The starting design is an 87-residue minibinder against an ABM domain-containing protein from the Terrabacteria group. Every structure and outcome here is computed, not measured.

Target: MHARLVRFGLPPGSRPVFEALAADLRPLIEARPGCCGVTFFGDDADGQWGMFVLWASQEDANGAAAVMRPRLDAHLRGHLQAPPDTRLFDVIEAT

Starting binder: DDDDRRWARSMLRDFLRSLRSQRGRVLSPAQRLFNLIMLAILAALAGIAADDDDDDDFFDDEDFFYFSSVSRFFREEGGRVTIFAAR

Computed backbone of the complex, before any changes:
């Protein structure tokens, strides 16, 4: 099981941009094979936004990233100050 | 470093507020697992340990039990964070 955390900074007042991104991507991510959950989060006060997705396998996480990254980039074009930060966590359920 | 920690603490507060709004609701096993894993990762990035007194600002009694169960299974290995979730 693998968790993907994506985070990025947006200028002040970018909540509508983030909300449009979330509305577009959420159903597509949830429909991907191996998606175990997705949430979008952020705070306009800090200008820090992101999404968290849980995947059944690393293969599912990587396959989804290849499809979703261009769509994410299209939403963020012209708004980013730096490339999004992405991290993949190996998650082991103990019980 | 400090920016990641501050960001993670902010997100943890927002996430816990969301969980508290869900009290009394029946969650599926999948949703409980998702919440547990997200909590574990945010706590690990925030640098919060189960026995840290600073945790009082983030958790009430019910949250603290939930967090204590998860924090026992945090591990970082070779630039990847491995999270063990307990039920």
């Amino acid at each position: 099981m693998h968790a993907r955390l994506v985070r990025f900074g947006l200028p002040p007042g970018s909540r509508p941009v983030f909300e449009a991104l979330a509305a577009d991507l959420r159903p597509l991510i949830e429909a991907r094979p191996g998606c175990c959950g997705v949430t979008f989060f952020g705070d306009d006060a800090d200008g820090q936004w992101g999404m968290f997705v849980l995947w059944a396998s690393q293969e599912d996480a990587n396959g989804a990233a290849a499809v979703m990254r261009p769509r994410l980039d299209a939403h963020l074009r012209g708004h980013l100050q730096a490339p999004p930060d992405t991290r993949l966590f190996d998650v082991i359920e103990a019980t | 470093d400090d920016d990641d920690r501050r960001w993670a603490r902010s997100m943890l507060r927002d996430f816990l507020r969301s969980l508290r709004s869900q009290r009394g609701r029946v969650l599926s096993p999948a949703q409980r697992l998702f919440n547990l894993i997200m909590l574990a990762i945010l706590a690990a990035l925030a640098g919060i340990a189960a026995d840290d007194d600073d945790d009082d600002d983030f958790f009430d009694d019910e949250d603290f039990f939930y967090f204590s169960s998860v924090s026992r299974f945090f591990r970082e290995e070779g630039g990847r964070v491995t999270i063990f979730a307990a039920r």

The binder lays two helices across the target's sheet. Trp7 and Met11 of helix 1 meet target Phe41, helix 2 covers target Phe52, Leu54 and Phe89, and strand 2 pairs with the target's edge at Asp90 and Ile92. Each step alters the baseline, the best design so far.

## Step 1

Binder Ile41 rests on target Phe52 and Phe89. Ser10 grazes target Asp43 and Asp46, Arg80 grazes target Asp90, and binder Arg87 has no steady partner. Does S10G+I41F+R80E+R87S weaken or strengthen the association?

It is predicted to weaken it, and no reliable complex emerges. Phenylalanine may crowd the target's rings, or glutamate may repel its Asp90, but neither is tested alone.

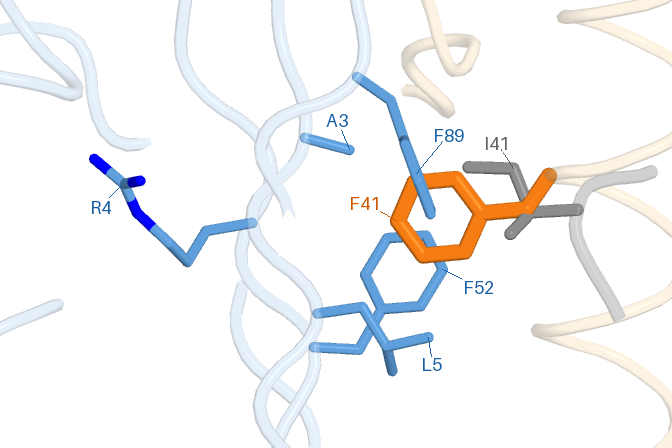
I41F near target Phe52 and Phe89, with the old side chain gray, the new one orange and target residues blue. In every panel, a dashed line is a polar contact in that particular model; the text counts only contacts that most of the models share.

## Step 2

Binder Phe34 covers target Gly37, Val38, Thr39, Phe52 and Leu54, while Ile37 meets target Leu54 and Val91. Is it true that F34Q+I37V would impair recognition?

No, predicted recognition improves, making this the baseline. Gln34 hydrogen-bonds to target Thr39 and stays against Gly37, Phe52 and Leu54. Val37 adds target Phe52 to its contacts. The smaller pair may let the helix seat better, though the credit cannot be divided.

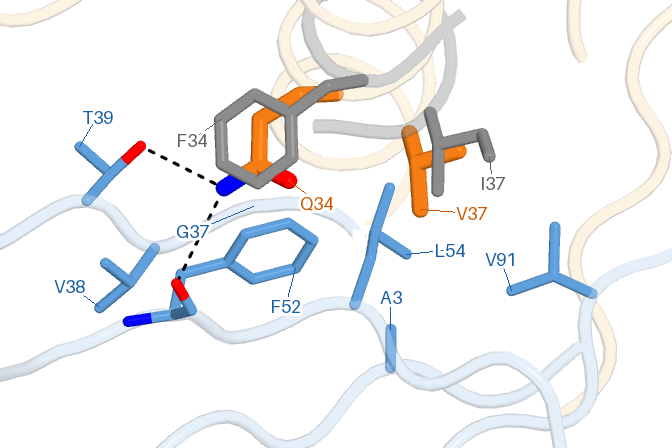
F34Q+I37V among target Thr39, Phe52, Leu54 and Val91.

## Step 3

Binder Gln34 has that hydrogen bond to target Thr39. Does binding go down after Q34R?

No, predicted binding stays about level, and the baseline stands. Arginine keeps target Gly37 and Phe52 but loses Leu54 and the hydrogen bond, so that bond seems dispensable.

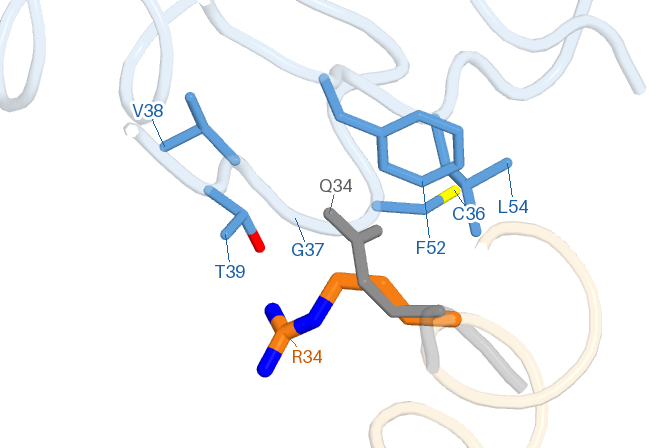
Q34R beside target Gly37, Thr39 and Phe52.

## Step 4

Binder Val81 touches target Val91 and makes backbone hydrogen bonds to Asp90 and Ile92. Glu76 has no steady partner. Does E76D+V81E cost any binding?

Yes, the predicted loss is large. Glu81 lies against target Phe89 and forms a salt bridge with Arg87, leaving Val91. The strand pairing slips, with binder Ile83 now bonded to target Asp90. A charge probably suits the nonpolar site at 81 poorly, although E76D may contribute.

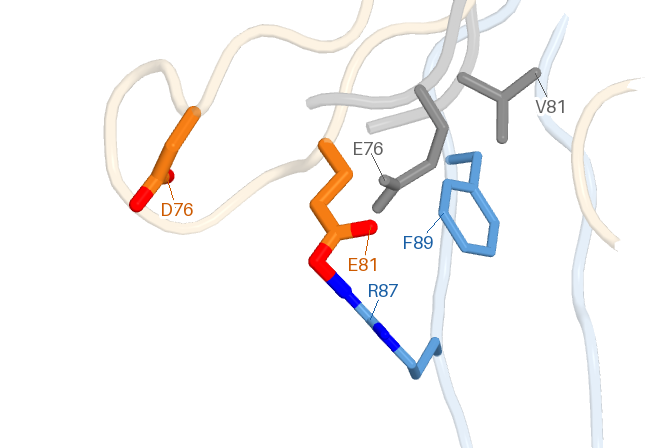
V81E and E76D with target Arg87 and Phe89, the old binder laid onto the new pose.

## Step 5

Binder Gln34 reaches target Thr39, and the backbone of Ile83 bonds to target Ile92 and Ala94. Does Q34N+I83M weaken or strengthen the association?

It weakens it greatly in the prediction, leaving no dependable pose. Asparagine is shorter and less suited to helices than glutamine, and methionine lacks isoleucine's strand-favoring branch. Either could matter.

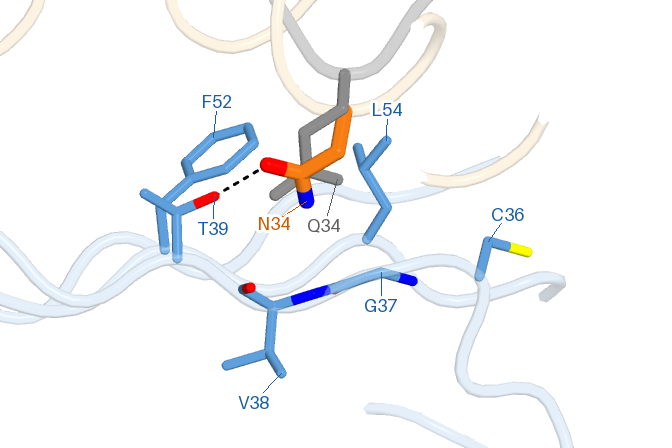
Q34N near target Gly37, Thr39 and Leu54.

## Step 6

Binder Trp7 lies against target Leu5, Arg7, Phe41 and Gln48. Gln34 bonds to target Thr39, Arg80 forms a salt bridge with target Asp90, and Phe84 touches target Ala94. Would W7H+Q34A+R80L+F84Q impair recognition?

Yes, predicted recognition falls sharply, and the binder cannot be placed with confidence. Both helices and the strand are altered together, so no single cause stands out.

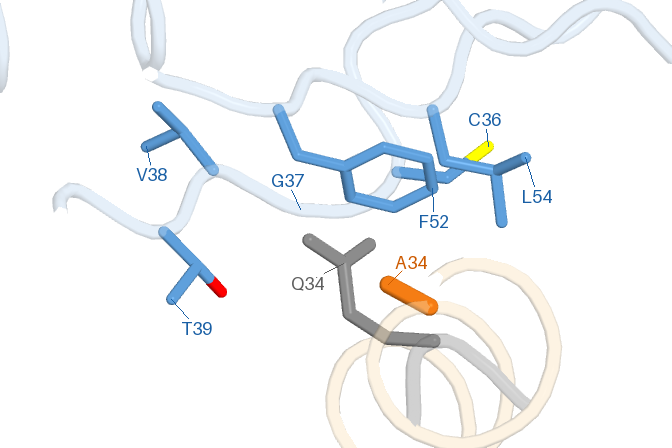
Q34A near target Thr39, Phe52 and Leu54.

## Step 7

Binder Asp4 pairs with target Arg7 and Arg87, and Val37 meets target Phe52, Leu54 and Val91. Leu45 brushes target Leu5 and Arg87, while Ile83 bonds to the target's edge strand. Does binding go down after D4E+V37I+L45T+I83P?

Yes, predicted binding drops steeply, with no trustworthy complex. Proline is a plausible culprit because it has no backbone NH to offer a neighboring strand, but it is not isolated here.

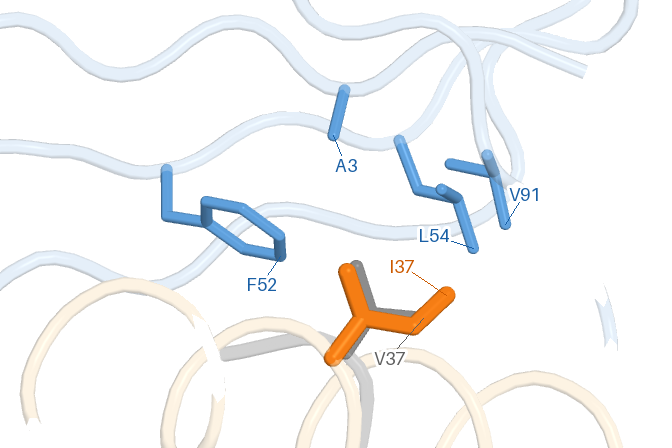
V37I among target Phe52, Leu54 and Val91.

## Step 8

Binder Glu76, in strand 1, makes no lasting contact with the target. Does E76F cost any binding?

No, predicted binding gains, and this becomes the baseline. Phe76 settles against target Phe89. Covering that ring with another nonpolar ring apparently outweighs a lost backbone bond between binder Gly79 and target Asp90.

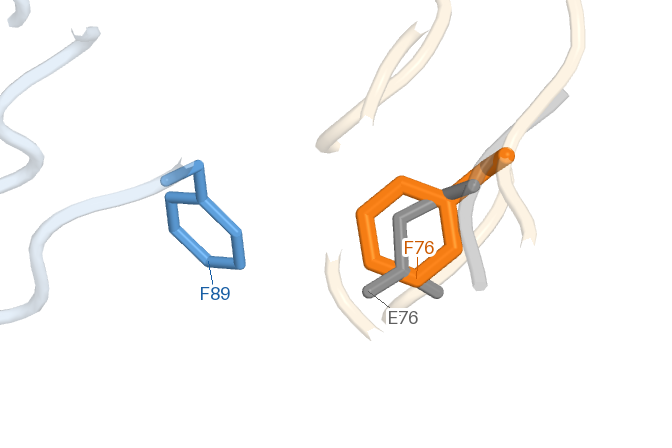
E76F beside target Phe89.

## Step 9

Binder Ala85, in a loop, only skims target Ala94. Does A85S weaken or strengthen the association?

Neither, by prediction, so alanine stays. Serine skims the same residue, and its hydroxyl seems to find little to do at this fringe.

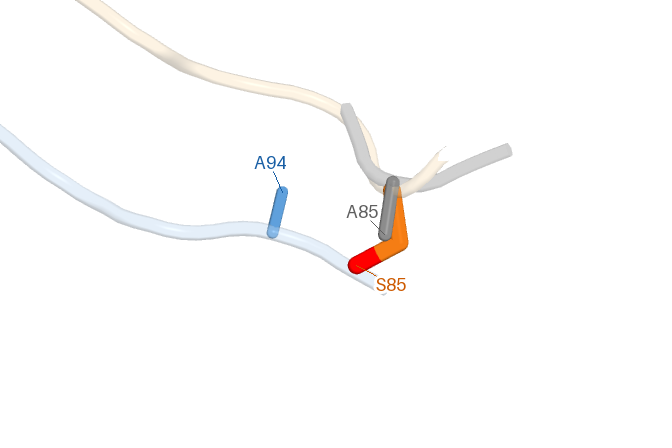
A85S beside target Ala94.

## Step 10

Binder Phe76 leans on target Phe89. Is it true that F76Y would impair recognition?

No, predicted recognition holds steady, and phenylalanine stays. Tyrosine keeps the contact, suggesting that the ring is what counts. Binder Leu33 leaves target Glu93 without evident cost.

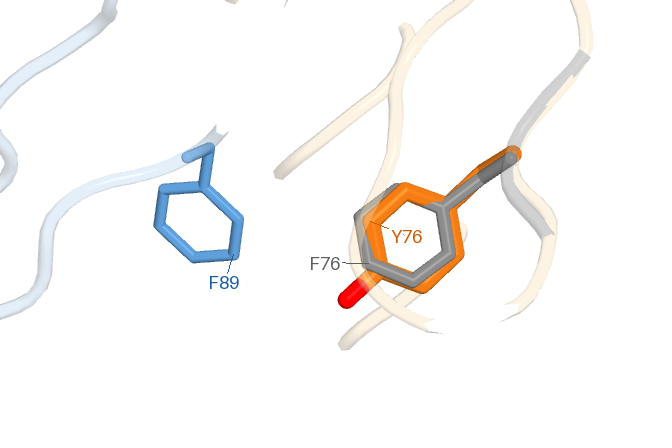
F76Y beside target Phe89.

## Step 11

Binder Ser10 now hydrogen-bonds to target Asp43 and Asp46, and Ile41 rests on target Phe52 and Phe89. Does binding go down after S10H+I41K?

Yes, predicted binding falls far, and no credible pose is found. Burying lysine's charge among nonpolar side chains is the likely problem, though histidine could share the blame.

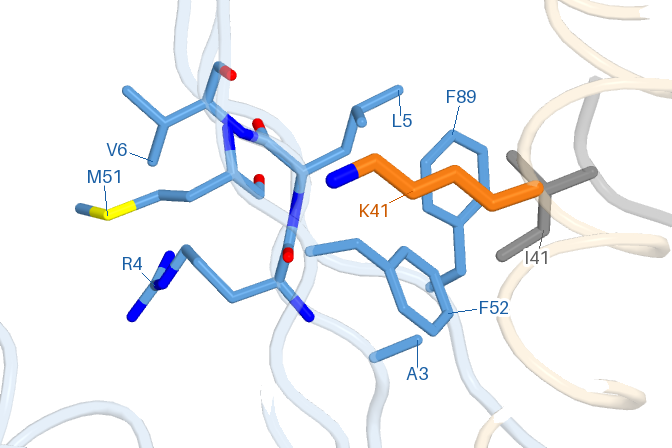
I41K near target Leu5, Phe52 and Phe89, the variant laid onto the earlier design's pose.

## Step 12

Binder Met11 lies against target Phe41 and Gly42. Does M11A cost any binding?

No, predicted binding holds, and the baseline is unchanged. Alanine scarcely reaches target Phe41, so the methionine contact appears to contribute little.

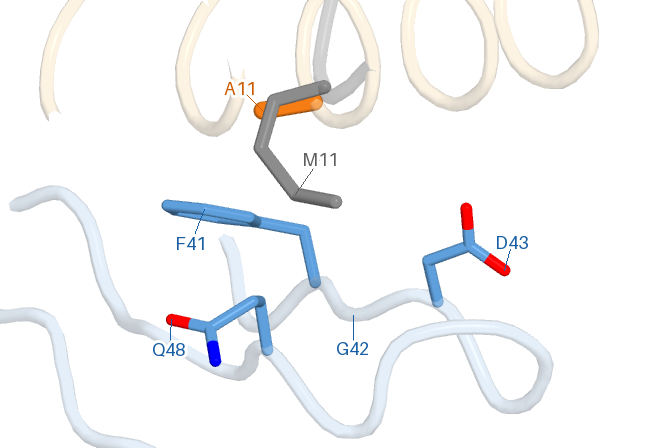
M11A near target Phe41 and Gly42.

## Step 13

Binder Ile41 spans target Phe52 and Phe89. Does I41A weaken or strengthen the association?

It weakens it, according to the prediction. Ala41 retains only target Phe89. Binder Trp7 also leaves target Leu5 and Val81 leaves target Val91, while Leu45 gains target Arg87. A methyl group probably underfills this hydrophobic site.

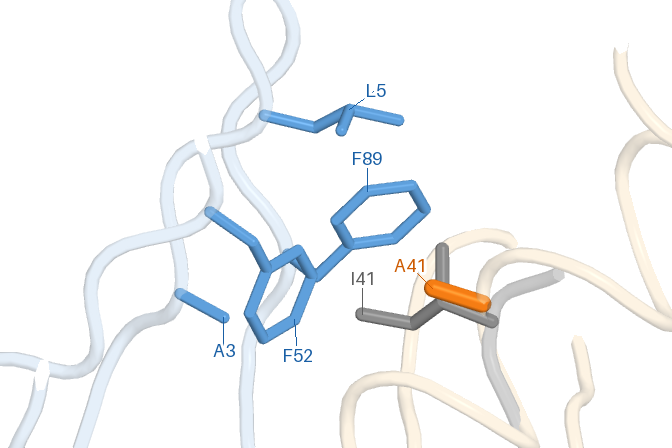
I41A near target Phe52 and Phe89.

## Step 14

Binder Asp4 forms salt bridges with target Arg7 and Arg87, as binder Arg80 does with target Asp90. Would D4E+R80Q impair recognition?

No, predicted recognition is about the same, and neither substitution is kept. Glu4 keeps the bridge to target Arg87 and still touches Arg7, but nears the like-charged Asp85. Gln80 hydrogen-bonds to target Asp90, so a neutral polar partner may suffice.

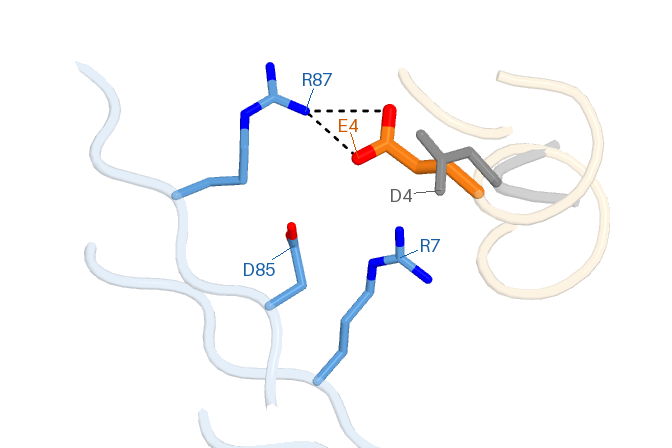
D4E among target Arg7, Asp85 and Arg87.

## Step 15

Binder Ser10 bonds to target Asp43 and Asp46, and Val81 touches target Val91. Does binding go down after S10R+V81I?

No, it is predicted to stay level, so the baseline remains. Arg10 trades serine's hydrogen bonds for a salt bridge to target Asp46. Ile81 preserves the strand pairing and adds target Phe89. Both seem tolerated, unless their effects cancel.

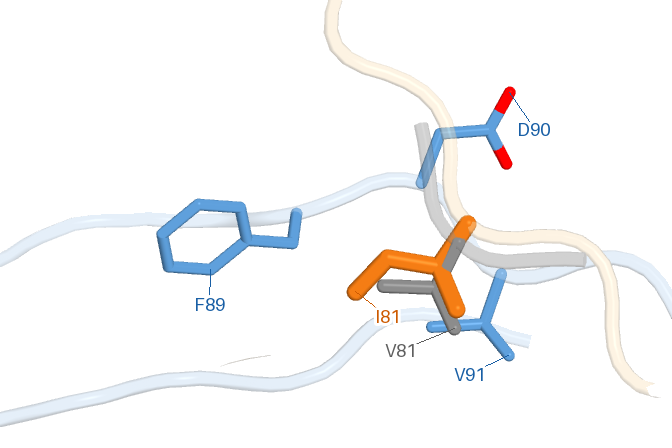
V81I beside target Phe89, Asp90 and Val91.

## Step 16

Binder Met38 covers target Thr39, Phe41 and Phe52, and Ile41 rests on target Phe52 and Phe89. Gly79 lightly brushes target Phe89 and Asp90, while Val81 touches target Val91. Does M38Y+I41V+G79D+V81I cost any binding?

No, predicted binding improves, giving a new baseline. Tyr38 and Val41 keep their predecessors' partners. Asp79 forms a salt bridge with target Arg87 and a backbone bond with Asp90. It and Ile81 both meet target Phe89, which binder Phe76 leaves. Binder Gln34 shifts its side-chain contact from target Phe52 to Val38. Firmer anchoring of the strand may explain the gain, but no substitution is isolated.

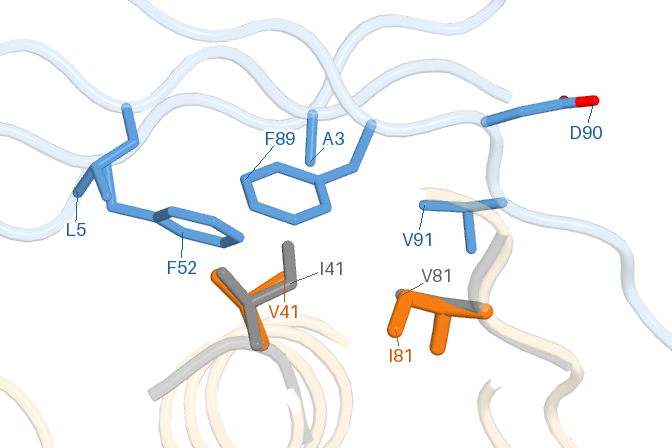
V81I and I41V around target Phe52, Phe89 and Val91.

## Step 17

Binder Leu33 touches target Met1 and Leu54, Tyr38 and Val41 cover the target's aromatic patch, and Asp79 pairs with target Arg87. Does L33T+Y38L+V41L+D79V weaken or strengthen the association?

It is predicted to weaken it greatly, and the pose shifts. Leu38 and Leu41 keep the aromatic contacts, with Leu41 adding target Leu5. However, Thr33 only grazes target Leu54 and Glu93, Val79 loses the salt bridge and backbone bond, and binder Arg80 loses its bridge to target Asp90. The loosened strand is a plausible cause, though all four substitutions remain suspects.

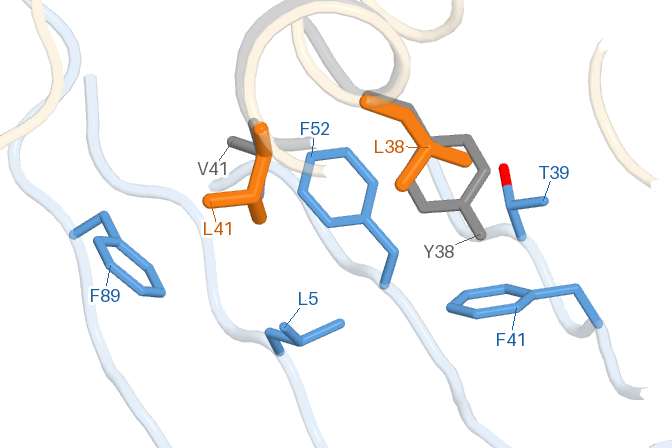
Y38L and V41L against target Phe41, Phe52 and Phe89.

## What the target wants

The best design comes from step 16 and carries F34Q+I37V+M38Y+I41V+E76F+G79D+V81I. Its modelled interface is confident, and it is predicted to bind far better than the start.

Final binder: DDDDRRWARSMLRDFLRSLRSQRGRVLSPAQRLQNLVYLAVLAALAGIAADDDDDDDFFDDEDFFYFSSVSRFFRFEGDRITIFAAR

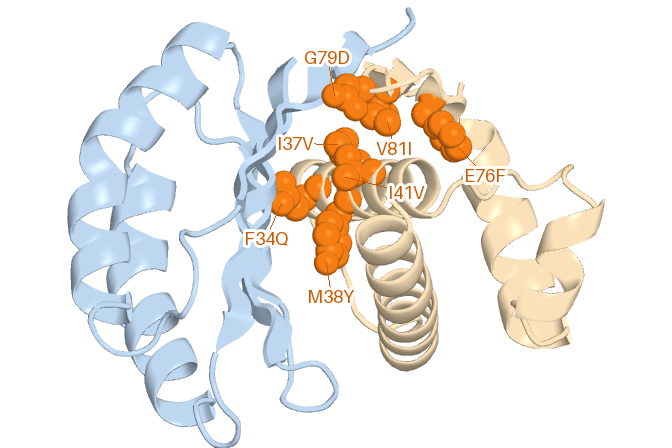
The final complex, with the target pale blue, the binder pale orange and side chains that differ from the start as orange spheres.

The predictions favor a hydrophobic helix face over target Phe41, Phe52, Leu54 and Phe89. Binder position 41 suits isoleucine or valine. Alanine appears too small, while phenylalanine, lysine and leucine occur only in losing combinations. Valine at 37 and tyrosine or methionine at 38 fill out this face, with a long polar residue, glutamine or arginine, at 34. Trp7 and Leu33 flank it, though neither is tested alone.

They also favor intact strand pairing along target Asp90 to Ala94, with valine or isoleucine at binder 81 and isoleucine at 83. An aromatic ring at binder 76 helps cover target Phe89, although that contact is gone once Asp79 and Ile81 sit there. Aspartate at 79 complements target Arg87, and arginine or glutamine at 80 suits target Asp90. Binder positions 4, 10, 11 and 85 tolerate some change. The main things to avoid appear to be charge at 41 or 81, a cavity at 41, and proline in the pairing strand.